Redesigning a minibinder against peptide deformylase

The target is peptide deformylase: MAILEIKKYPDEVLKKKAETISEINGDLQKLIDNMIETMYNANGIGLAAPQVGVLKRLIVVDTSPREQNQSLIVLINPEITDSEGEILSEEGCLSLPGFTTRLKRKERVIVKGLDRNGKEIEIEATGLLARALQHEIDHLDGILLIDKISPLKRELFRKKFKTKK

The starting minibinder is: GNYEAELRRPLSFEQIADVLMDVAEEEFREAYRNPRLRRKIRRFNARVLRKYRKEIDGMTVAEARDWIEEVLADLEKVLNQ

The predicted pose of the binder on its target:
């Protein structure tokens, strides 16, 4: 297993739409293992393949450090098939270091996809897991936290981020 | 859309005020945890918003960005004294 480079805003790969995965093979399994290790090494609770430069519809999520009765989730071609409610919570992103913002998310979601072995799974999520799943699925569509805030706040972040580097 | 058009978009006083208060809390999060410093930040922001209300209402995104950055820099100086 290897630690992959996490792409940082404004890298263009983060703004591109990821492609559906049609084949689950050994290269995909290696990518999954590397993404899991990369997520844990960064102390993250989620990671999407575009964040490591791979435009495939693959996410890994593990909220267990912060929630009981949670475990590692690997989702291939995830889709939100139902959602309900609204919650305002603070979010950060490994691809936007030093940036956090309060966002509205759906309080409850149902996500369908495949596990790493190609078996269909369905996850009903609330709380932190629901937020993490929505966050990681946004990455598959090239949507970052900065795309969900006001233009003024985005411009303040853009300028501050450029000067901090 | 268009980045340059976004920068020229006019904002209301309320939109600018909401962002200033939001960003000040985020920028000075540690100070904000202290009730006395939090009150000092809120009073500073209220005074600045009242003083400049007419000047900031209708500012473009680019103008409001620059103005907020100056306000935050002044606030940082006040908090570090």
């Amino acid at each position: 297993m290897a630690i992959l480079e996490i792409k940082k805003y404004p890298d263009e790969v983060l703004k591109k739409k990821a492609e559906t995965i049609s084949e689950i093979n050994g290269d995909l399994q290696k990518l999954i293992d590397n993404m899991i290790e990369t997520m844990y090494n960064a102390n993250g609770i989620g990671l999407a393949a575009p964040q490591v430069g791979v435009l495939k519809r693959l996410i890994v999520v593990d909220t267990s450090p912060r929630e009981q009765n949670q475990s590692l989730i690997v989702l291939i071609n995830p889709e939100i098939t139902d959602s309900e409610g609204e919650i305002l919570s603070e979010e950060g992103c490994l691809s936007l270091p030093g940036f956090t913002t309060r966002l509205k998310r759906k309080e409850r979601v149902i996500v369908k996809g495949l596990d790493r072995n190609g078996k269909e799974i369905e996850i009903e999520a609330t709380g932190l897991l629901a937020r993490a799943l929505q966050h990681e699925i946004d990455h598959l569509d090239g949507i970052l936290l900065i795309d969900k805030i006001s233009p003024l706040k985005r411009e303040l972040f853009r300028k501050k981020f450029k000067t901090k580097k | 859309g268009n980045y340059e058009a976004e920068l020229r978009r006019p904002l209301s006083f309320e939109q600018i005020a909401d962002v200033l208060m939001d960003v000040a809390e985020e920028e000075f999060r540690e100070a904000y945890r202290n009730p006395r410093l939090r009150r000092k930040i809120r009073r500073f922001n209220a005074r600045v918003l009242r003083k400049y209300r007419k000047e900031i209402d209708g500012m473009t995104v680019a103008e409001a960005r620059d103005w907020i950055e100056e306000v935050l820099a002044d606030l940082e100086k006040v908090l570090n004294q």

Every structure and binding outcome described here comes from prediction, and none has been measured.

What happens when the binder takes p.Arg9Leu and p.Ala64Leu together? Arg9, in a loop, only grazes the target's Pro151, while Ala64 in helix 5 rests against target Leu152.

Result: The design comes out far behind in the prediction, so the starting sequence remains the baseline, the design to beat. No reliable bound arrangement emerges. Leucine may crowd the space beside Leu152 or disturb the loop, but this round cannot separate the two.

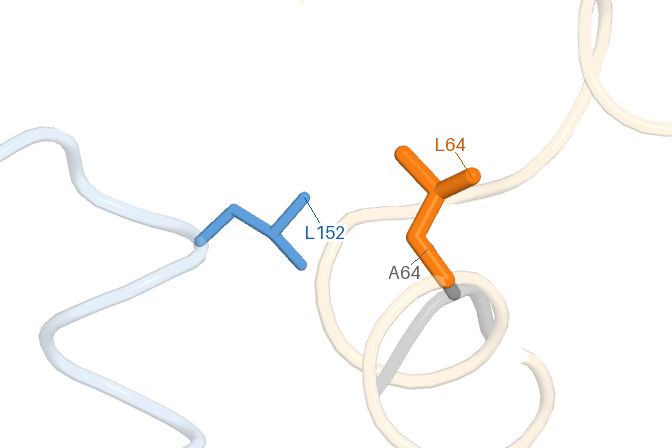
The p.Ala64Leu site beside target Leu152, with the old side chain gray, the new one orange and the target blue. The close-ups each come from a single predicted structure, whose polar contacts are dashed; some don't hold up in repeat predictions, and the text doesn't count them.

How do p.Ala62Ser and p.Arg65Ala fare in helix 5? Ala62 has no lasting contact with the target. Arg65 lies against target Glu155, Leu156 and Lys159, forming a salt bridge with the glutamate while sitting near the lysine's positive charge.

Result: The modelled interface improves, and both replacements enter the baseline. Ala65 still touches Glu155 and Leu156, and Ser62 finds no partner. Binder Glu6 gains a salt bridge to target Arg158, while binder Glu69 leaves Leu156. Relief of crowding and repulsion near Lys159 is a plausible cause, though the serine may contribute.

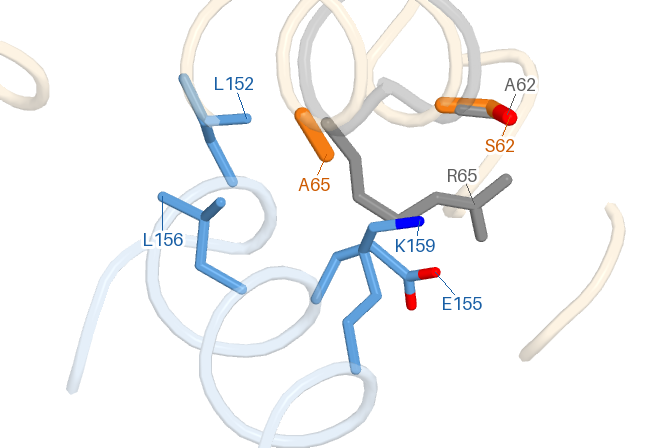
The p.Arg65Ala and p.Ala62Ser sites with target Leu152, Glu155, Leu156 and Lys159.

What do p.Gln15Glu and p.Asp22Glu do in helix 2? Gln15 brushes target Leu152, and Asp22 forms salt bridges with target Arg102 and Lys153.

Result: The pair is predicted to strengthen binding and is carried forward. Glu15 makes no consistent contact. Glu22 lies along Lys153 and keeps that salt bridge, but gives up the one to Arg102. Its extra methylene may fit the lysine better, although this round alone cannot assign the gain.

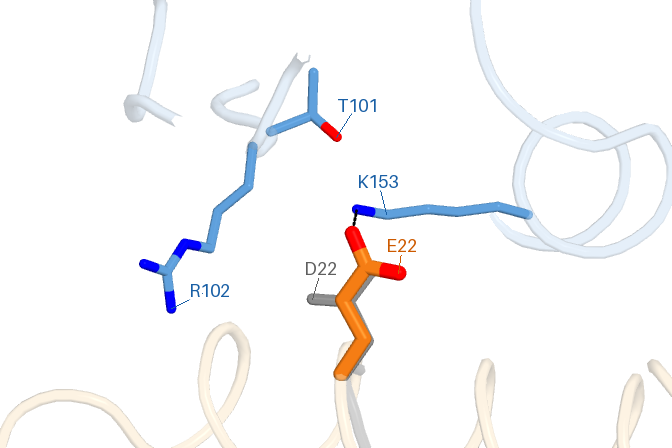
The p.Asp22Glu site with target Thr101, Arg102 and Lys153.

What follows from p.Glu26Ile, one turn along helix 2? Glu26 also forms a salt bridge with target Lys153.

Result: This design comes out ahead in the prediction and becomes the baseline. Ile26 settles against target Glu90 and Thr100, and binder Glu22 now touches target Arg102 and hydrogen bonds to its backbone. In exchange, binder Val23 leaves Lys153, binder Arg29 loses a hydrogen bond to Thr100, and binder Glu25 nears the like-charged Glu90. The new packing seems to be worth more than a second acid aimed at the same lysine.

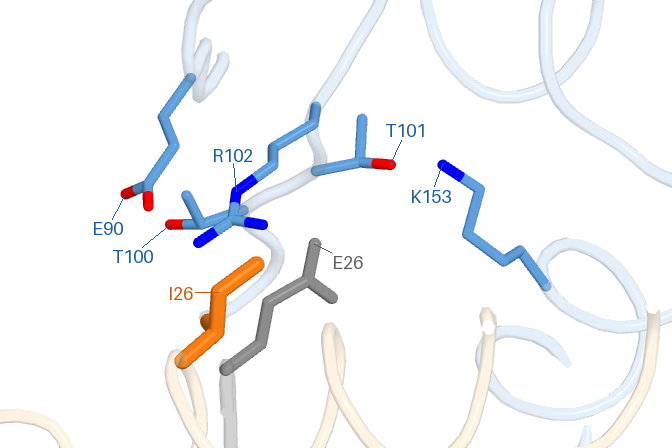
The p.Glu26Ile site with target Glu90, Thr100, Thr101, Arg102 and Lys153.

How does the binder respond to p.Glu6Trp with p.Leu11Asn? Glu6 in helix 1 touches target Pro151 and pairs with target Arg154 and Arg158. Leu11, in the loop, covers target Leu152.

Result: The modelled interaction gets much weaker, and neither replacement is kept. The binder shifts on the target. Trp6 touches the same residues but cannot form salt bridges, and Asn11 hardly reaches Leu152. Lost charge pairing and lost hydrophobic cover could both matter.

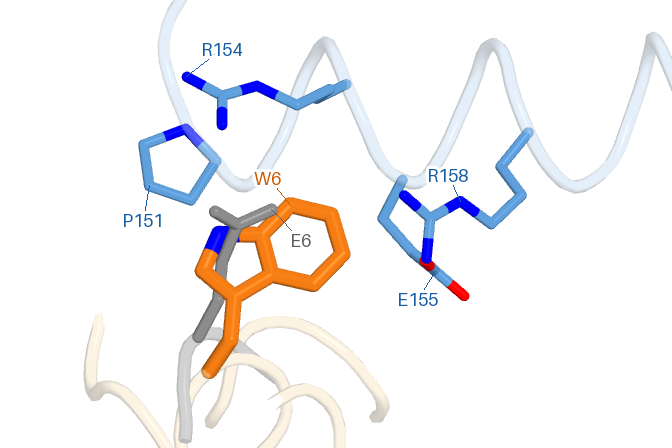
The p.Glu6Trp site with target Pro151, Arg154, Glu155 and Arg158.

What about p.Ala65Asn? The baseline's alanine sits against target Glu155 and Leu156.

Result: The modelled interface deteriorates sharply, so alanine stays. Asn65 hydrogen bonds to the backbone of Glu155 and touches Leu156 and Lys159. However, binder Tyr3 and Glu6 lose their interactions with target Arg158, and binder Ile26 leaves target Glu90. A larger side chain here may nudge the partners out of register, costing more than its hydrogen bond repays.

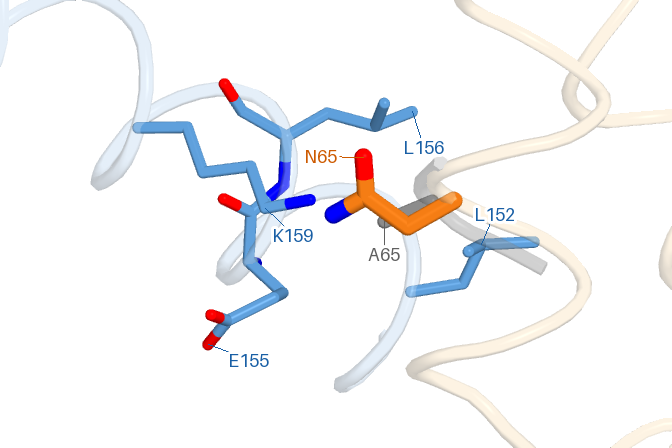
The p.Ala65Asn site with target Leu152, Glu155, Leu156 and Lys159.

Where does p.Glu69Leu leave the design? Glu69 in helix 5 lies against target Lys159 and forms a salt bridge with it.

Result: The prediction is essentially level, and the baseline keeps glutamate. Leu69 contacts target Leu156, Lys159 and Lys160, so the added nonpolar packing appears to offset the lost charge pair.

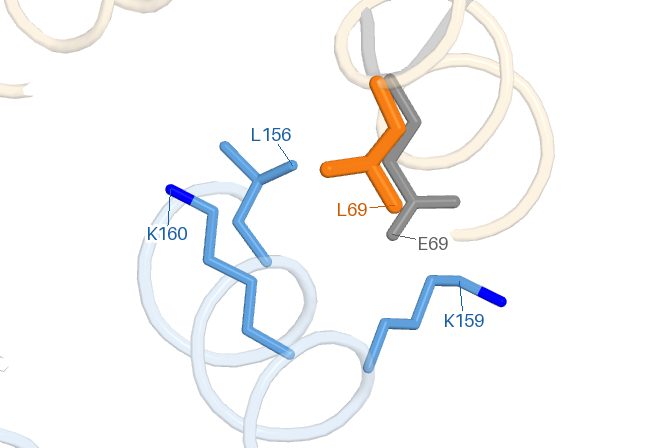
The p.Glu69Leu site with target Leu156, Lys159 and Lys160.

What is the effect of p.Glu6Asn alone? Glu6 rests on target Pro151 and bridges to target Arg154 and Arg158.

Result: It is predicted to weaken binding and is set aside. Asn6 only skims Pro151, and both salt bridges vanish, though binder Glu22 picks up a hydrogen bond to target Thr101. The short, neutral amide probably lacks the reach and charge that the arginines favor.

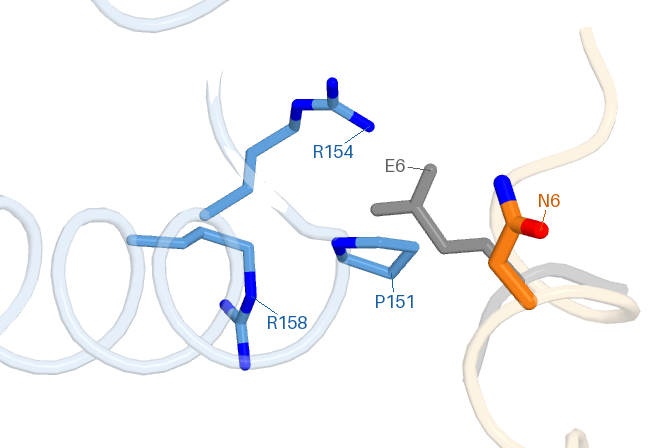
The p.Glu6Asn site with target Pro151, Arg154 and Arg158.

How does p.Arg9Met play out? This loop arginine makes only glancing contact with target Pro151.

Result: The design falls far behind in the prediction, and the baseline stands. The binder docks differently, with Met9 against target Gly98 and Lys160. Arginine's sparse contacts do not explain its value, but a hydrophobic residue here may alter the loop or encourage another placement.

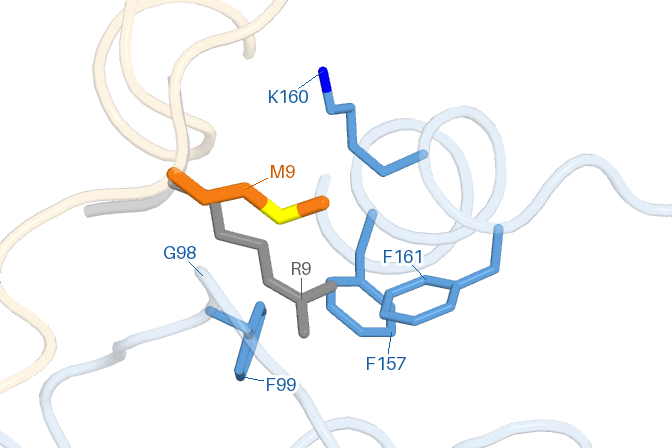
The p.Arg9Met site with target Gly98, Phe99, Phe157, Lys160 and Phe161, the old binder laid onto the new pose.

What comes of combining p.Leu11Lys and p.Glu22Val? Leu11 touches target Leu152. Glu22 lies against target Arg102 and Lys153, with a hydrogen bond to the backbone of the first and a salt bridge to the second.

Result: Predicted binding weakens greatly, and both are discarded. The complex has no dependable arrangement from which to read contacts. Placing a charge beside Leu152 and removing the glutamate's polar bonds are both plausible causes.

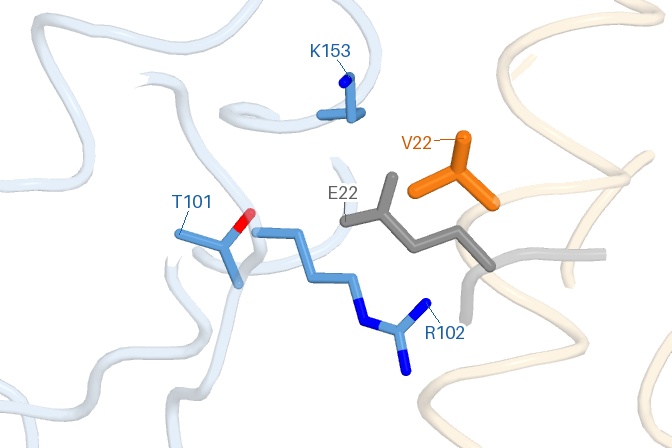
The p.Glu22Val site with target Thr101, Arg102 and Lys153.

What if p.Arg9Met comes with p.Arg29Met? Arg9 grazes target Pro151, while Arg29 in helix 3 pairs with target Glu90 and sits near the like-charged target Arg102.

Result: The modelled interaction becomes far weaker, leaving the baseline unchanged. The binder again docks differently, with Met9 on target Gly98, Lys160 and Phe161, and Met29 without a regular partner. Since p.Arg9Met behaves similarly alone, the part played by position 29 is unclear.

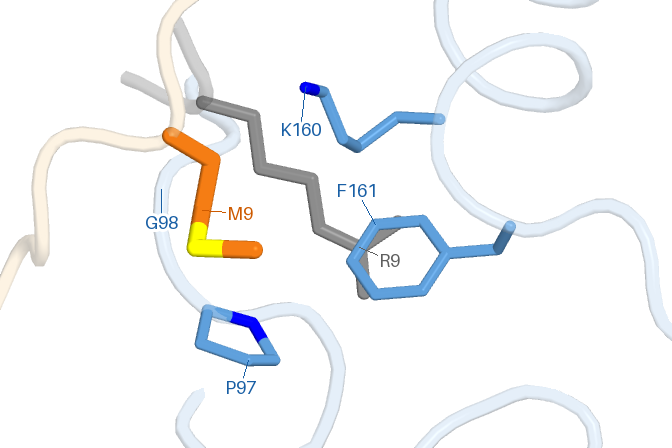
The p.Arg9Met site with target Pro97, Gly98, Lys160 and Phe161, the old binder superimposed on the new pose.

What does the charge reversal p.Arg29Glu do? Arg29 has both its salt bridge to target Glu90 and a positive neighbor in target Arg102.

Result: The design lands well behind in the prediction, and arginine is retained. Glu29 puts a negative charge near Glu90, and binder Ile26 loses contact with that residue. Turning attraction into repulsion is the likely cost.

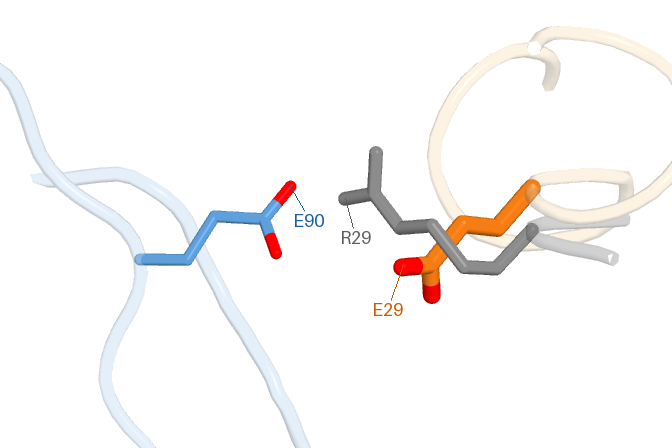
The p.Arg29Glu site with target Glu90.

How do p.Tyr3Arg and p.Ile26Glu work together? Tyr3 in helix 1 hydrogen bonds to target Glu155 and leans on target Arg158. Ile26 touches target Glu90 and Thr100.

Result: The modelled interface deteriorates badly, and neither is adopted. Arg3 pairs with Glu155 and still touches Arg158, but sits near the positive charges of both Arg158 and target Lys162. Glu26 returns to target Lys153, while binder Glu22 loses its hold on target Arg102. Undoing the earlier gain at position 26 probably hurts, and repulsion at position 3 may add to it.

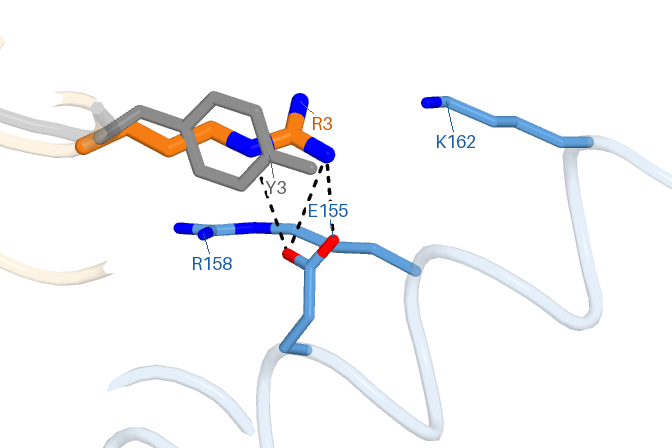
The p.Tyr3Arg site with target Glu155, Arg158 and Lys162.

What happens with p.Glu22Asp, which restores the starting residue? Glu22 contacts target Arg102, including its backbone, and forms a salt bridge with target Lys153.

Result: The modelled interaction gets weaker, so glutamate stays. Asp22 touches and forms salt bridges with both residues, but the backbone hydrogen bond is gone and binder Ile26 leaves target Glu90. With charge unchanged, side chain length appears to matter more than an extra salt bridge.

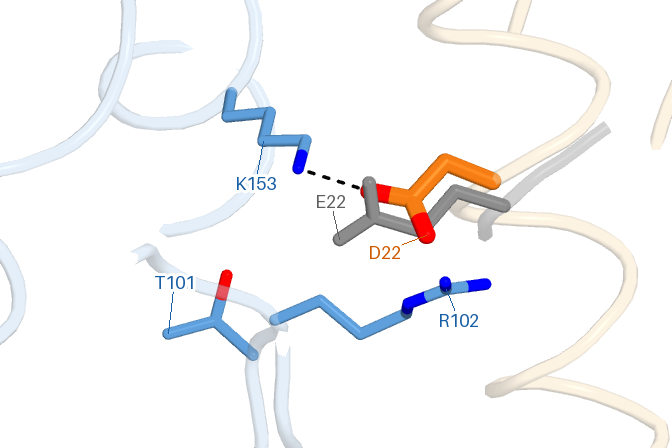
The p.Glu22Asp site with target Thr101, Arg102 and Lys153.

How does a branched side chain, p.Arg9Ile, fare in the loop? Arg9 just reaches target Pro151.

Result: It is predicted to weaken binding substantially and is dropped. In a different docking arrangement, Ile9 touches target Pro97, Gly98 and Lys160, and its backbone hydrogen bonds to that of Gly98. As with methionine, a hydrophobic residue may steer the binder toward a poorer placement.

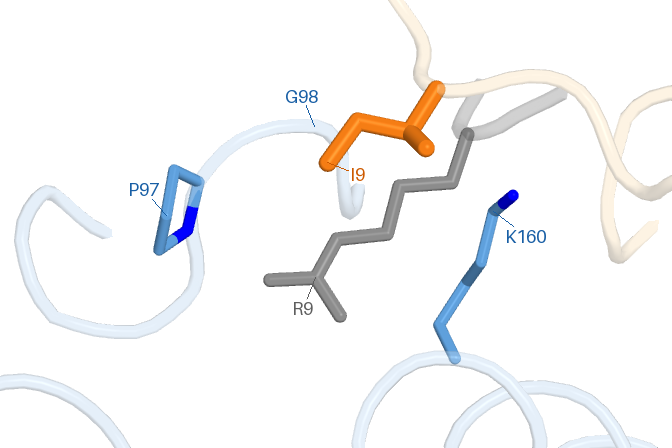
The p.Arg9Ile site with target Pro97, Gly98 and Lys160, the old binder overlaid on the new pose.

What do p.Leu11Ile and p.Ala65Gln bring? Leu11 sits on target Leu152, and Ala65 on target Glu155 and Leu156.

Result: The pair comes out far behind in the prediction and is not kept. Both new residues retain those neighbors, yet binder Tyr3 and Glu6 lose their interactions with target Arg158. The same loss accompanies Asn65, which points to bulk at position 65, although isoleucine's different shape may contribute.

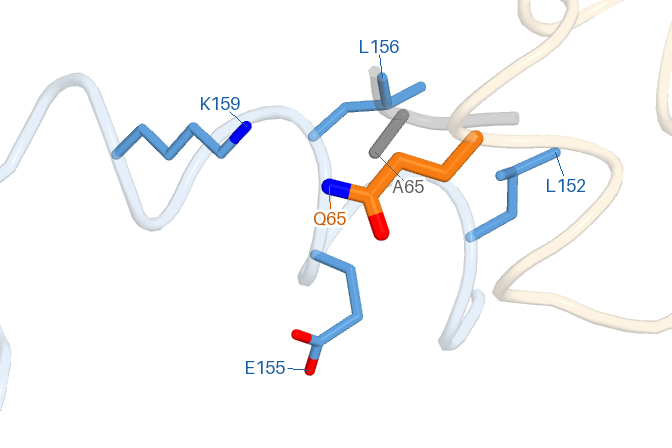
The p.Ala65Gln site with target Leu152, Glu155, Leu156 and Lys159.

The best design is the one from the fourth round, carrying p.Gln15Glu, p.Asp22Glu, p.Glu26Ile, p.Ala62Ser and p.Arg65Ala. It comes out far ahead of the start in the prediction, with a confidently modelled interface.

Its sequence is: GNYEAELRRPLSFEEIADVLMEVAEIEFREAYRNPRLRRKIRRFNARVLRKYRKEIDGMTVSEAADWIEEVLADLEKVLNQ

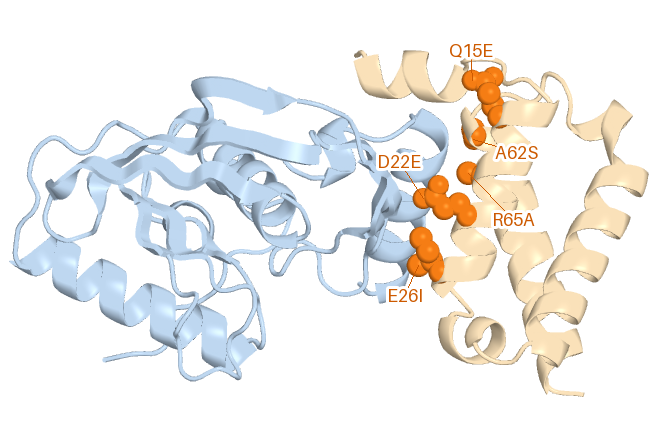
The whole final complex, with the target pale blue, the binder pale orange and side chains that differ from the start as orange spheres.

Against this target, the predictions favor a nonpolar center ringed by complementary charges. Binder Leu11, Val19, Ala64 and Ile68 cover target Leu152, and a small alanine at position 65 fits against target Glu155 and Leu156. Around them, binder Glu6 pairs with target Arg154 and Arg158, Tyr3 hydrogen bonds to Glu155, and the binder's Glu27, Asp66 and Glu69 meet target Lys159 or Lys160, with leucine about as good at 69. Toward the target's neighboring strands, the favored binder residues are a long acid at 22 to span Lys153 and the Arg102 backbone, a hydrophobic isoleucine at 26, and a positive arginine at 29 facing Glu90.

The predictions disfavor removing the charge at binder position 6, reversing it at 29, shortening 22 or enlarging 65. Leu11 is best left alone, though it changes only alongside other replacements. Hydrophobic replacements for Arg9 are also disfavored, however little that arginine touches the target.